Tuning a nanobody against Osmia odorant-binding protein 5

The surface that this nanobody covered on odorant-binding protein 5 from Osmia was mostly helical, with acidic and basic side chains lying alongside hydrophobic ones. All structures and binding effects described here came from a prediction model, and none was measured at the bench.

Target sequence: MAVAINAEPDDVYLDLMKDQLIHCAKKNGLTEKTPKEIFYNELERGEEKASCLVECTMKLRSFIKDSKINLDNVQEFLKIVHADEPDLLKQKQKTAVDCFDKVKDIDGCKMAFSYVKCFMEN

Starting nanobody: QVQLAESGGGLVQAGGSLRLSCAASGRTFSILEMGWFRQAPGKERDFVAGIMWFAGTTYYADSVKGRFTITRDNYKNTLYLQMDSLKPEDTAVYYCKGRVRRRRSAPLEEVWGQGTLVTVSS

Backbone model:
């Protein structure tokens, strides 16, 4: 099995979202114990399933509202994550906007997954 | 050295209300976000509600949305959970969790309270 989606050095994002990810995984009957196991095991089963896990997690975190990315909440989250790294914060805030534009014509699980993929790859 | 202390648990009839409090104390620290979790008998601890501390953004598990309200008092470093329309399935030990930073550039720390029991009788 290829390691097509790396666990980013951005394990910090996964760690900060872990409680919501675990909650969403339990709704789907998943029993994996760690966020990495949950995410990558679902990805191995199919991108569609991983996409809906991502959507559930983002909705629960209020990063998705009215079937769209809630940029204001994403930006507040990034301020927490990168509080001590102002240049990186600026880069990530720009990436969050750019990735929003790239997925604005997509919705549902596919939008959520595409947004996260865009954000993590850039 | 940050400590969280929950209070407000007890026995309540279905349809009733309770308000939980979680006071954060200790040497100088900054709260970044806090949340409530619960553990029903025989089950794993699960997410209930969270709040980004300074922005005030709240997020809820579906099972409690519309019935529970998370709030905070930044002056008192206290988190609250107002629980209305309680059901027997809400019976659990409720835990407060905080993500705090002791000083600028320090790593984020996760801190848990000791828990407070909520019993909802039918």
């Amino acid at each position: 099995m290829a390691v097509a989606i790396n666990a980013e050095p951005d394990d910090v994002y996964l760690d900060l979202m872990k409680d919501q990810l675990i909650h969403c995984a339990k709704k789907n009957g998943l029993t994996e114990k760690t966020p990495k196991e949950i995410f990558y095991n679902e990805l191995e089963r199919g991108e569609e399933k991983a996409s809906c896990l991502v959507e559930c997690t983002m909705k629960l975190r209020s990063f998705i509202k009215d079937s769209k990315i809630n940029l204001d909440n994403v930006q507040e989250f990034l301020k927490i994550v990168h509080a001590d790294e102002p240049d990186l914060l600026k880069q990530k805030q720009k990436t969050a906007v750019d990735c929003f534009d790239k997925v604005k014509d997509i919705d549902g699980c596919k939008m959520a997954f595409s947004y996260v993929k865009c954000f993590m790859e850039n | 050295q940050v400590q969280l202390a929950e209070s407000g648990g007890g026995l309540v009839q279905a349809g009733g209300s309770l308000r939980l409090s979680c006071a954060a104390s200790g040497r100088t620290f900054s709260i970044l976000e806090m949340g409530w979790f619960r553990q029903a008998p025989g089950k794993e601890r699960d997410f209930v509600a969270g709040i980004m501390w300074f922005a005030g953004t709240t997020y809820y598990a579906d099972s409690v949305k519309g019935r529970f309200t998370i709030t905070r008092d930044n002056y008192k470093n206290t988190l609250y959970l107002q629980m209305d329309s309680l059901k027997p399935e809400d019976t659990a030990v409720y835990y407060c969790k905080g993500r705090v930073r002791r000083r600028r550039s320090a790593p984020l720390e996760e801190v848990w309270g000791q828990g407070t029991l909520v019993t909802v009788s039918s």

Residues are numbered sequentially along each chain, without an antibody numbering scheme. At the outset, the nanobody's framework residues E44 and D62 formed salt bridges with target K26 and K27. E33 in CDR1 paired with target R61, CDR2 lay against the helix bearing target E76, F77 and I80, and CDR3 reached target L16, D19 and D84. Each design was made from the best one so far, the template, and compared with it.

The first design combined M52→Y in CDR2 with K97→H in CDR3. M52 had rested against target F63, F77 and I80, while K97 had formed a salt bridge with target D19, close to the like charge of K18. Predicted binding was far weaker, and the template stayed. The variant could not be placed with confidence, so its contacts were unknown. A rigid ring may have fitted poorly where flexible methionine had sat, or a mostly neutral histidine may have lost the salt bridge.

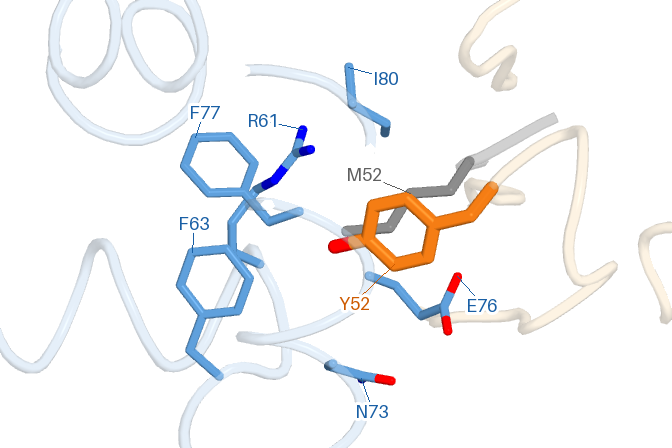
M52→Y is shown with the old side chain in gray, the new one in orange, and target residues including F63, F77 and I80 in blue. These views use one predicted model apiece and draw its polar contacts as dashes; the text counts only contacts that most of the models share.

Next, A55→L enlarged a CDR2 alanine that lay against target E76. This design underperformed in silico and was set aside. It had no reliable pose, but leucine was plausibly too long for the space beside the helix.

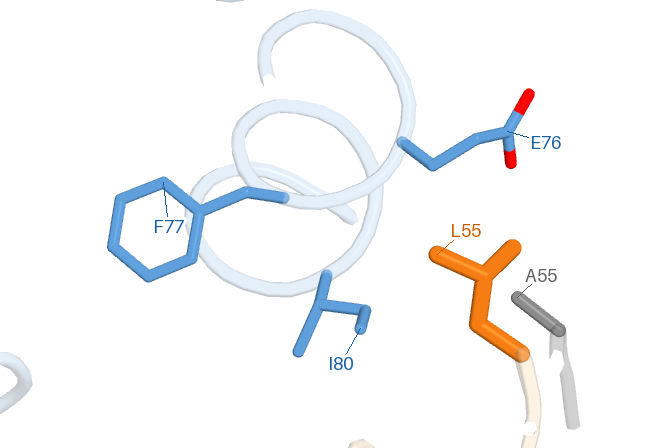
A55→L is shown beside target E76, F77 and I80.

Y59→K in CDR2 was then paired with R104→H in CDR3. The tyrosine had leaned on target R61 and hydrogen-bonded to it, and the arginine had made a salt bridge with target D84. The modelled interaction became much weaker, with no trustworthy placement. Lysine may have been repelled by target R61, and histidine would be a poor partner for D84, but the two effects could not be separated.

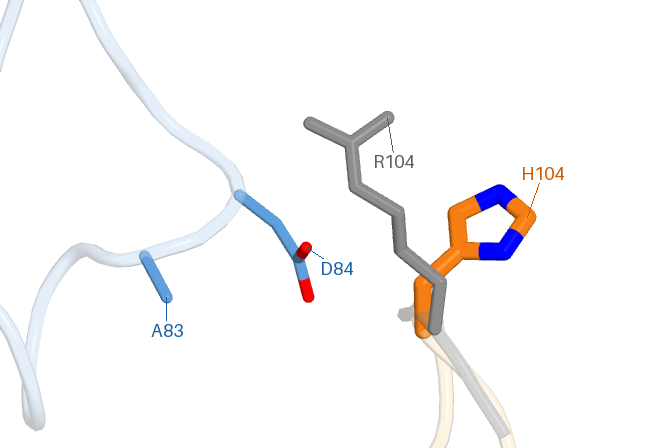
R104→H is shown near target A83 and D84, with the variant laid onto the template's pose.

Two CDR3 mutations followed, R103→V and S105→G. R103 had no lasting contact with the target, and S105 used its backbone to hydrogen-bond to target D84. Predicted binding was about the same, so neither was kept. V103 also found no steady partner, and G105 preserved the bond, as expected for one that needs no side chain. Framework F47 lost its contact with target L60 at no evident net cost.

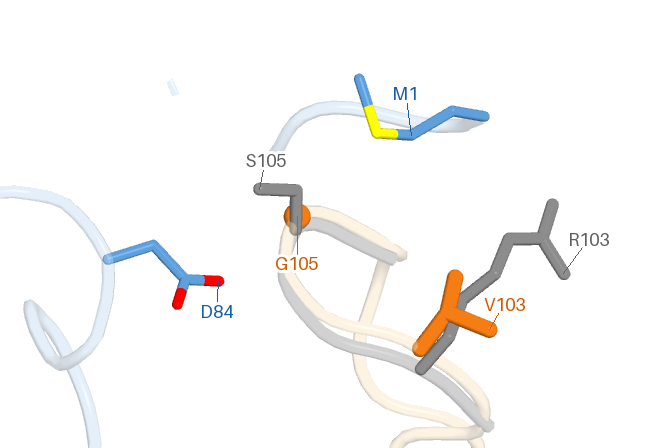
S105→G and R103→V are shown with target M1 and D84.

Another design joined F54→T, at a CDR2 position with no regular target contact, to L108→F, at a CDR3 position resting on target L16. It was a better predicted binder and became the template. T54 remained unengaged, F108 lay against target V81, and the nanobody's L32 gained contact with target L16. The larger ring may have filled out this hydrophobic area, although neither mutation was tested alone.

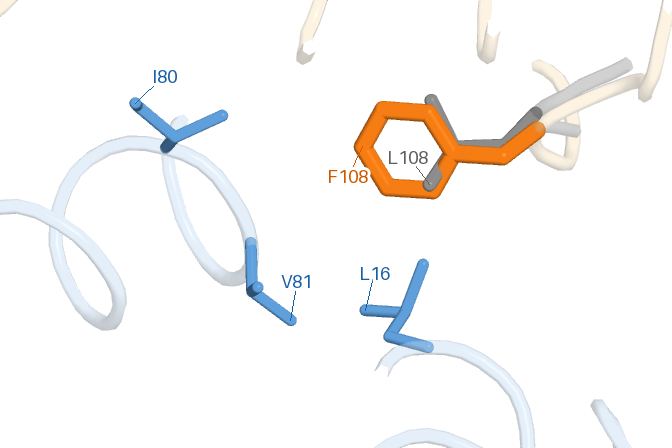
L108→F is shown among target L16, I80 and V81.

On the new template, T58→F replaced a CDR2 threonine whose backbone hydrogen-bonded to target S62. The modelled interaction was essentially unchanged, and threonine stayed. F58 only grazed S62, which suggested that the ring had found nowhere to bury itself and that the bond contributed little.

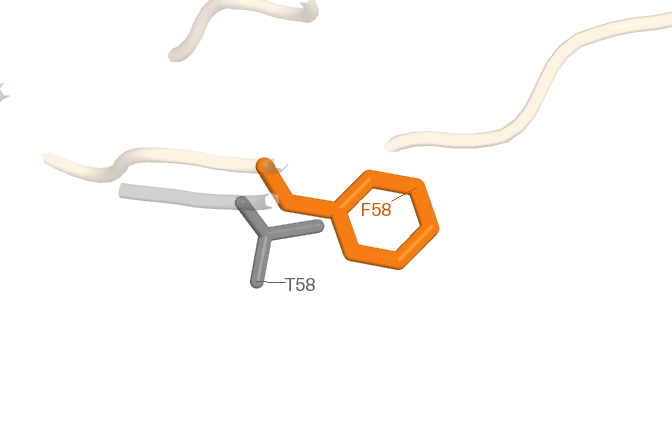
T58→F is shown with no target residue close enough to be drawn.

E33→N removed the charge from the CDR1 glutamate that paired with target R61. The result was a far poorer predicted binder, for which no dependable pose emerged. Since this was the only mutation, the salt bridge was probably an anchor: asparagine is shorter and neutral, and cannot balance an arginine's charge.

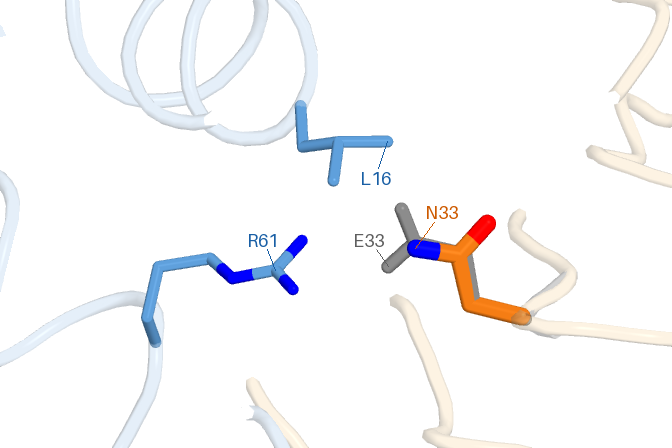
E33→N is shown with target L16 and R61, the variant overlaid on the template's pose.

In CDR2, T57→Q came together with Y59→I. T57 had brushed target S62 and N73, while Y59 lay against target L60 and R61 and hydrogen-bonded to the latter. The pair underperformed the template in silico. Q57 gained a hydrogen bond to target N73, but I59 kept only the L60 contact. Elsewhere, nanobody L32 left target L16, and nanobody T58 lost its bond to target S62. A less favorable seating of the loop may have outweighed the new bond, with either mutation responsible.

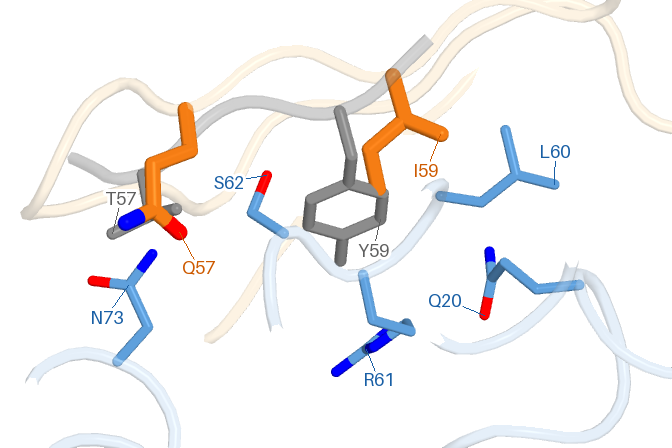
Y59→I and T57→Q are shown with target residues including L60, R61, S62 and N73.

The next pair was L32→I in CDR1 and T57→A in CDR2. The leucine had contacted target L16 and I80, and the threonine had lightly touched target S62 and N73. Predicted binding held roughly level, and the template was retained. I32 merely skimmed target I80, and A57 made no consistent contact. Meanwhile, framework D46 gained a salt bridge with target K26 and nanobody F108 settled against target L16, which may have offset the losses.

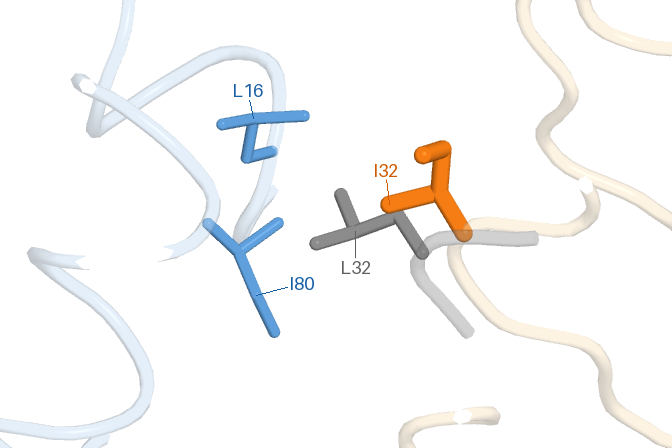
L32→I is shown next to target L16 and I80.

R99→M altered a CDR3 arginine with several partners on the target. It had made a salt bridge with D15, hydrogen-bonded to that residue's backbone and rested on L16, while lying near the positive K18. In silico, the design performed about as well as the template and was not adopted. M99 made only glancing contact with target L16, and nanobody E110 exchanged one like-charged neighbor, target D15, for another, D19. Relief from the K18 repulsion may have balanced the lost bonds.

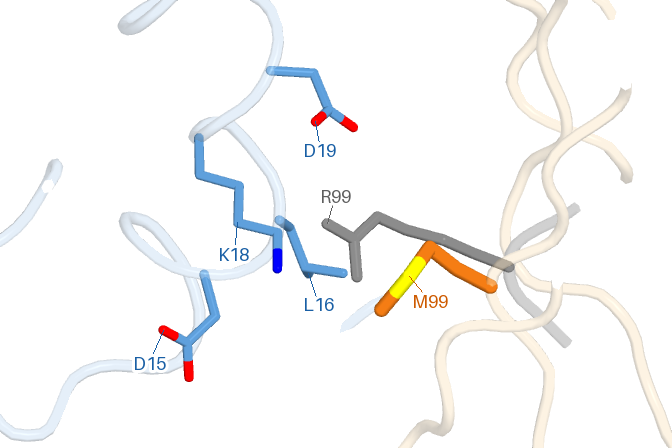
R99→M is shown with target D15, L16, K18 and D19.

E33→R and Y59→N changed two neighbors of target R61 at once. E33 had supplied its salt bridge, and Y59 had hydrogen-bonded to it while lying across it and L60. The modelled interaction was far weaker, and the pose was too uncertain to read. Placing an arginine opposite an arginine was a likely cause, consistent with E33→N, though the asparagine at 59 may have contributed.

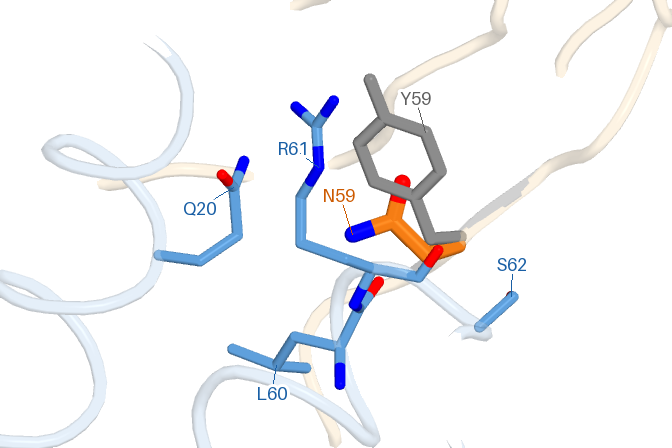
Y59→N is shown near target Q20, L60, R61 and S62, with the variant superposed on the template's pose.

A55→V and Y59→G were then made in CDR2. In this template A55 only just reached target E76, and Y59 still held its contacts with target L60 and R61. Predicted binding was stronger, and both mutations were carried forward. V55 sat against target E76, G59 scarcely met target L60 and S62, and framework D46 gained a salt bridge with target K26. The tyrosine's hydrogen bond was therefore dispensable in this setting. Compact valine may have fitted where leucine had not, and glycine may have let the loop relax in a way that the other replacements at 59 could not, but neither effect was isolated.

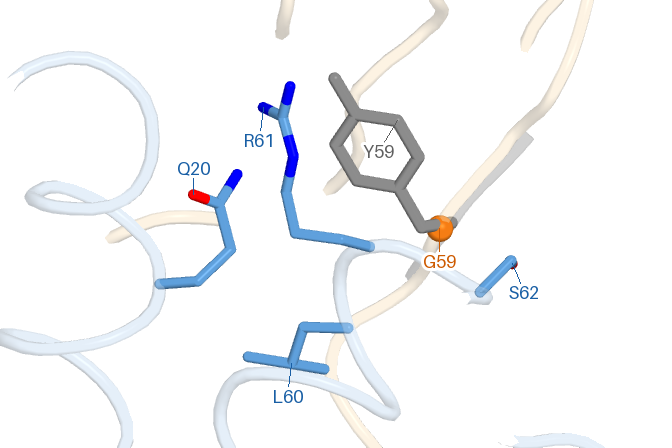
Y59→G is shown alongside target Q20, L60, R61 and S62.

L32→F put an aromatic ring at the CDR1 position that touched target L16 and I80. This design outperformed the template in silico and replaced it. F32 kept both contacts and added target F77 and V81, while nanobody F108 gained contact with target L16. Phenylalanine apparently spanned a hydrophobic patch that leucine had only partly covered and isoleucine had hardly reached.

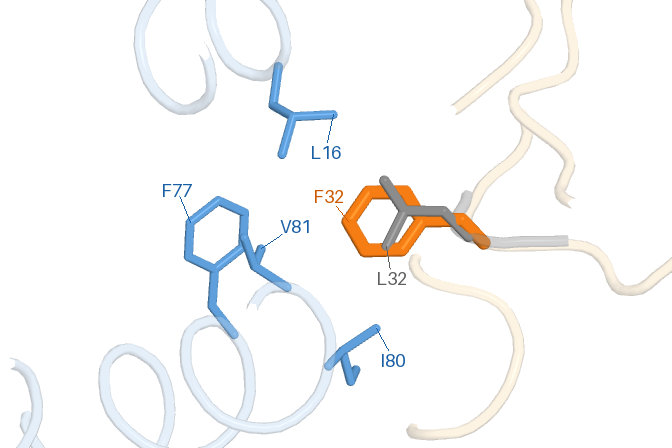
L32→F is shown among target L16, F77, I80 and V81.

In CDR3, R104→Y was combined with F108→N. By now R104 only brushed target A83 and D84, whereas F108 rested on target L16. Predicted binding weakened, and both were discarded. Y104 grazed D84, and N108 kept little contact with L16. New packing by nanobody M52, V55 and A61, on target I80, E76 and H23 respectively, did not make up the difference, nor did the easing of like-charge contacts. A polar amide probably suited the hydrophobic patch poorly, although losing the charge at 104 could also have mattered.

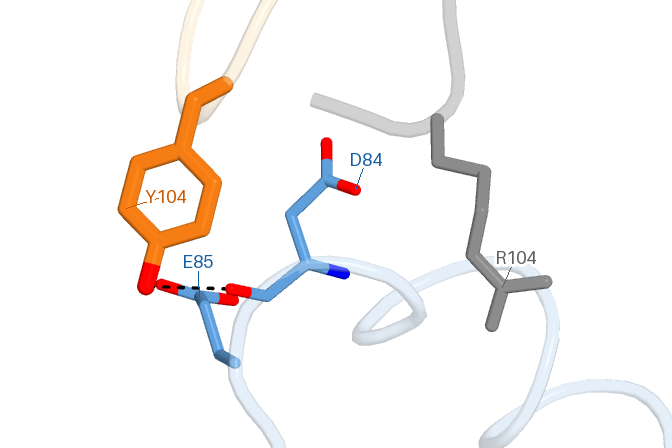
R104→Y is shown near target D84 and E85, with the template laid onto the new pose.

S105→A removed the hydroxyl from a CDR3 serine that lightly touched target D84. There was no appreciable change in the modelled interaction, and serine was retained. A105 made a backbone hydrogen bond to D84, as glycine had, so the choice among these small residues seemed unimportant.

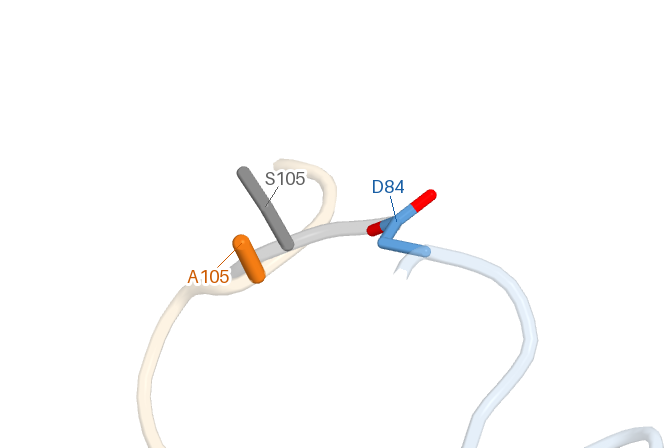
S105→A is shown beside target D84.

The best design overall was the template established by L32→F, which also carried F54→T, A55→V, Y59→G and L108→F. It was a far better predicted binder than the starting nanobody, and its interface was modelled with confidence.

Final nanobody: QVQLAESGGGLVQAGGSLRLSCAASGRTFSIFEMGWFRQAPGKERDFVAGIMWTVGTTGYADSVKGRFTITRDNYKNTLYLQMDSLKPEDTAVYYCKGRVRRRRSAPFEEVWGQGTLVTVSS

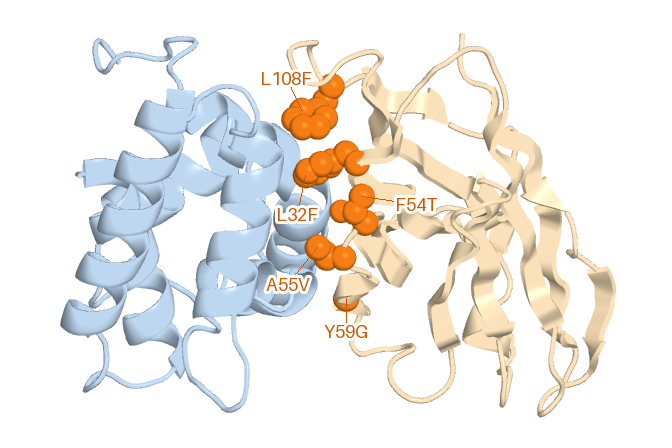
The whole final complex is shown with the target in pale blue, the nanobody in pale orange, and side chains that differ from the start as orange spheres.

The predictions favored a binder that covered the target's hydrophobic patch and answered the charges around it. The clearest preferences were phenylalanine at binder position 32, spanning target L16, F77, I80 and V81, and glutamate at 33, opposite target R61. Paired mutations gave less direct support for phenylalanine at 108 beside target L16, methionine at 52 against target F77, lysine at 97 opposite target D19, and valine at 55 together with glycine at 59. The acidic framework residues E44 and D62 still paired with target K26 and K27, though they were never varied. Binder positions 58, 99, 103 and 105 tolerated the replacements tried, without gain. The predictions argued against removing the charge at 33 or placing leucine at 55. With less certainty about the individual cause, they also disfavored arginine at 33, tyrosine at 52, histidine at 97, asparagine at 108, and lysine, isoleucine or asparagine at 59.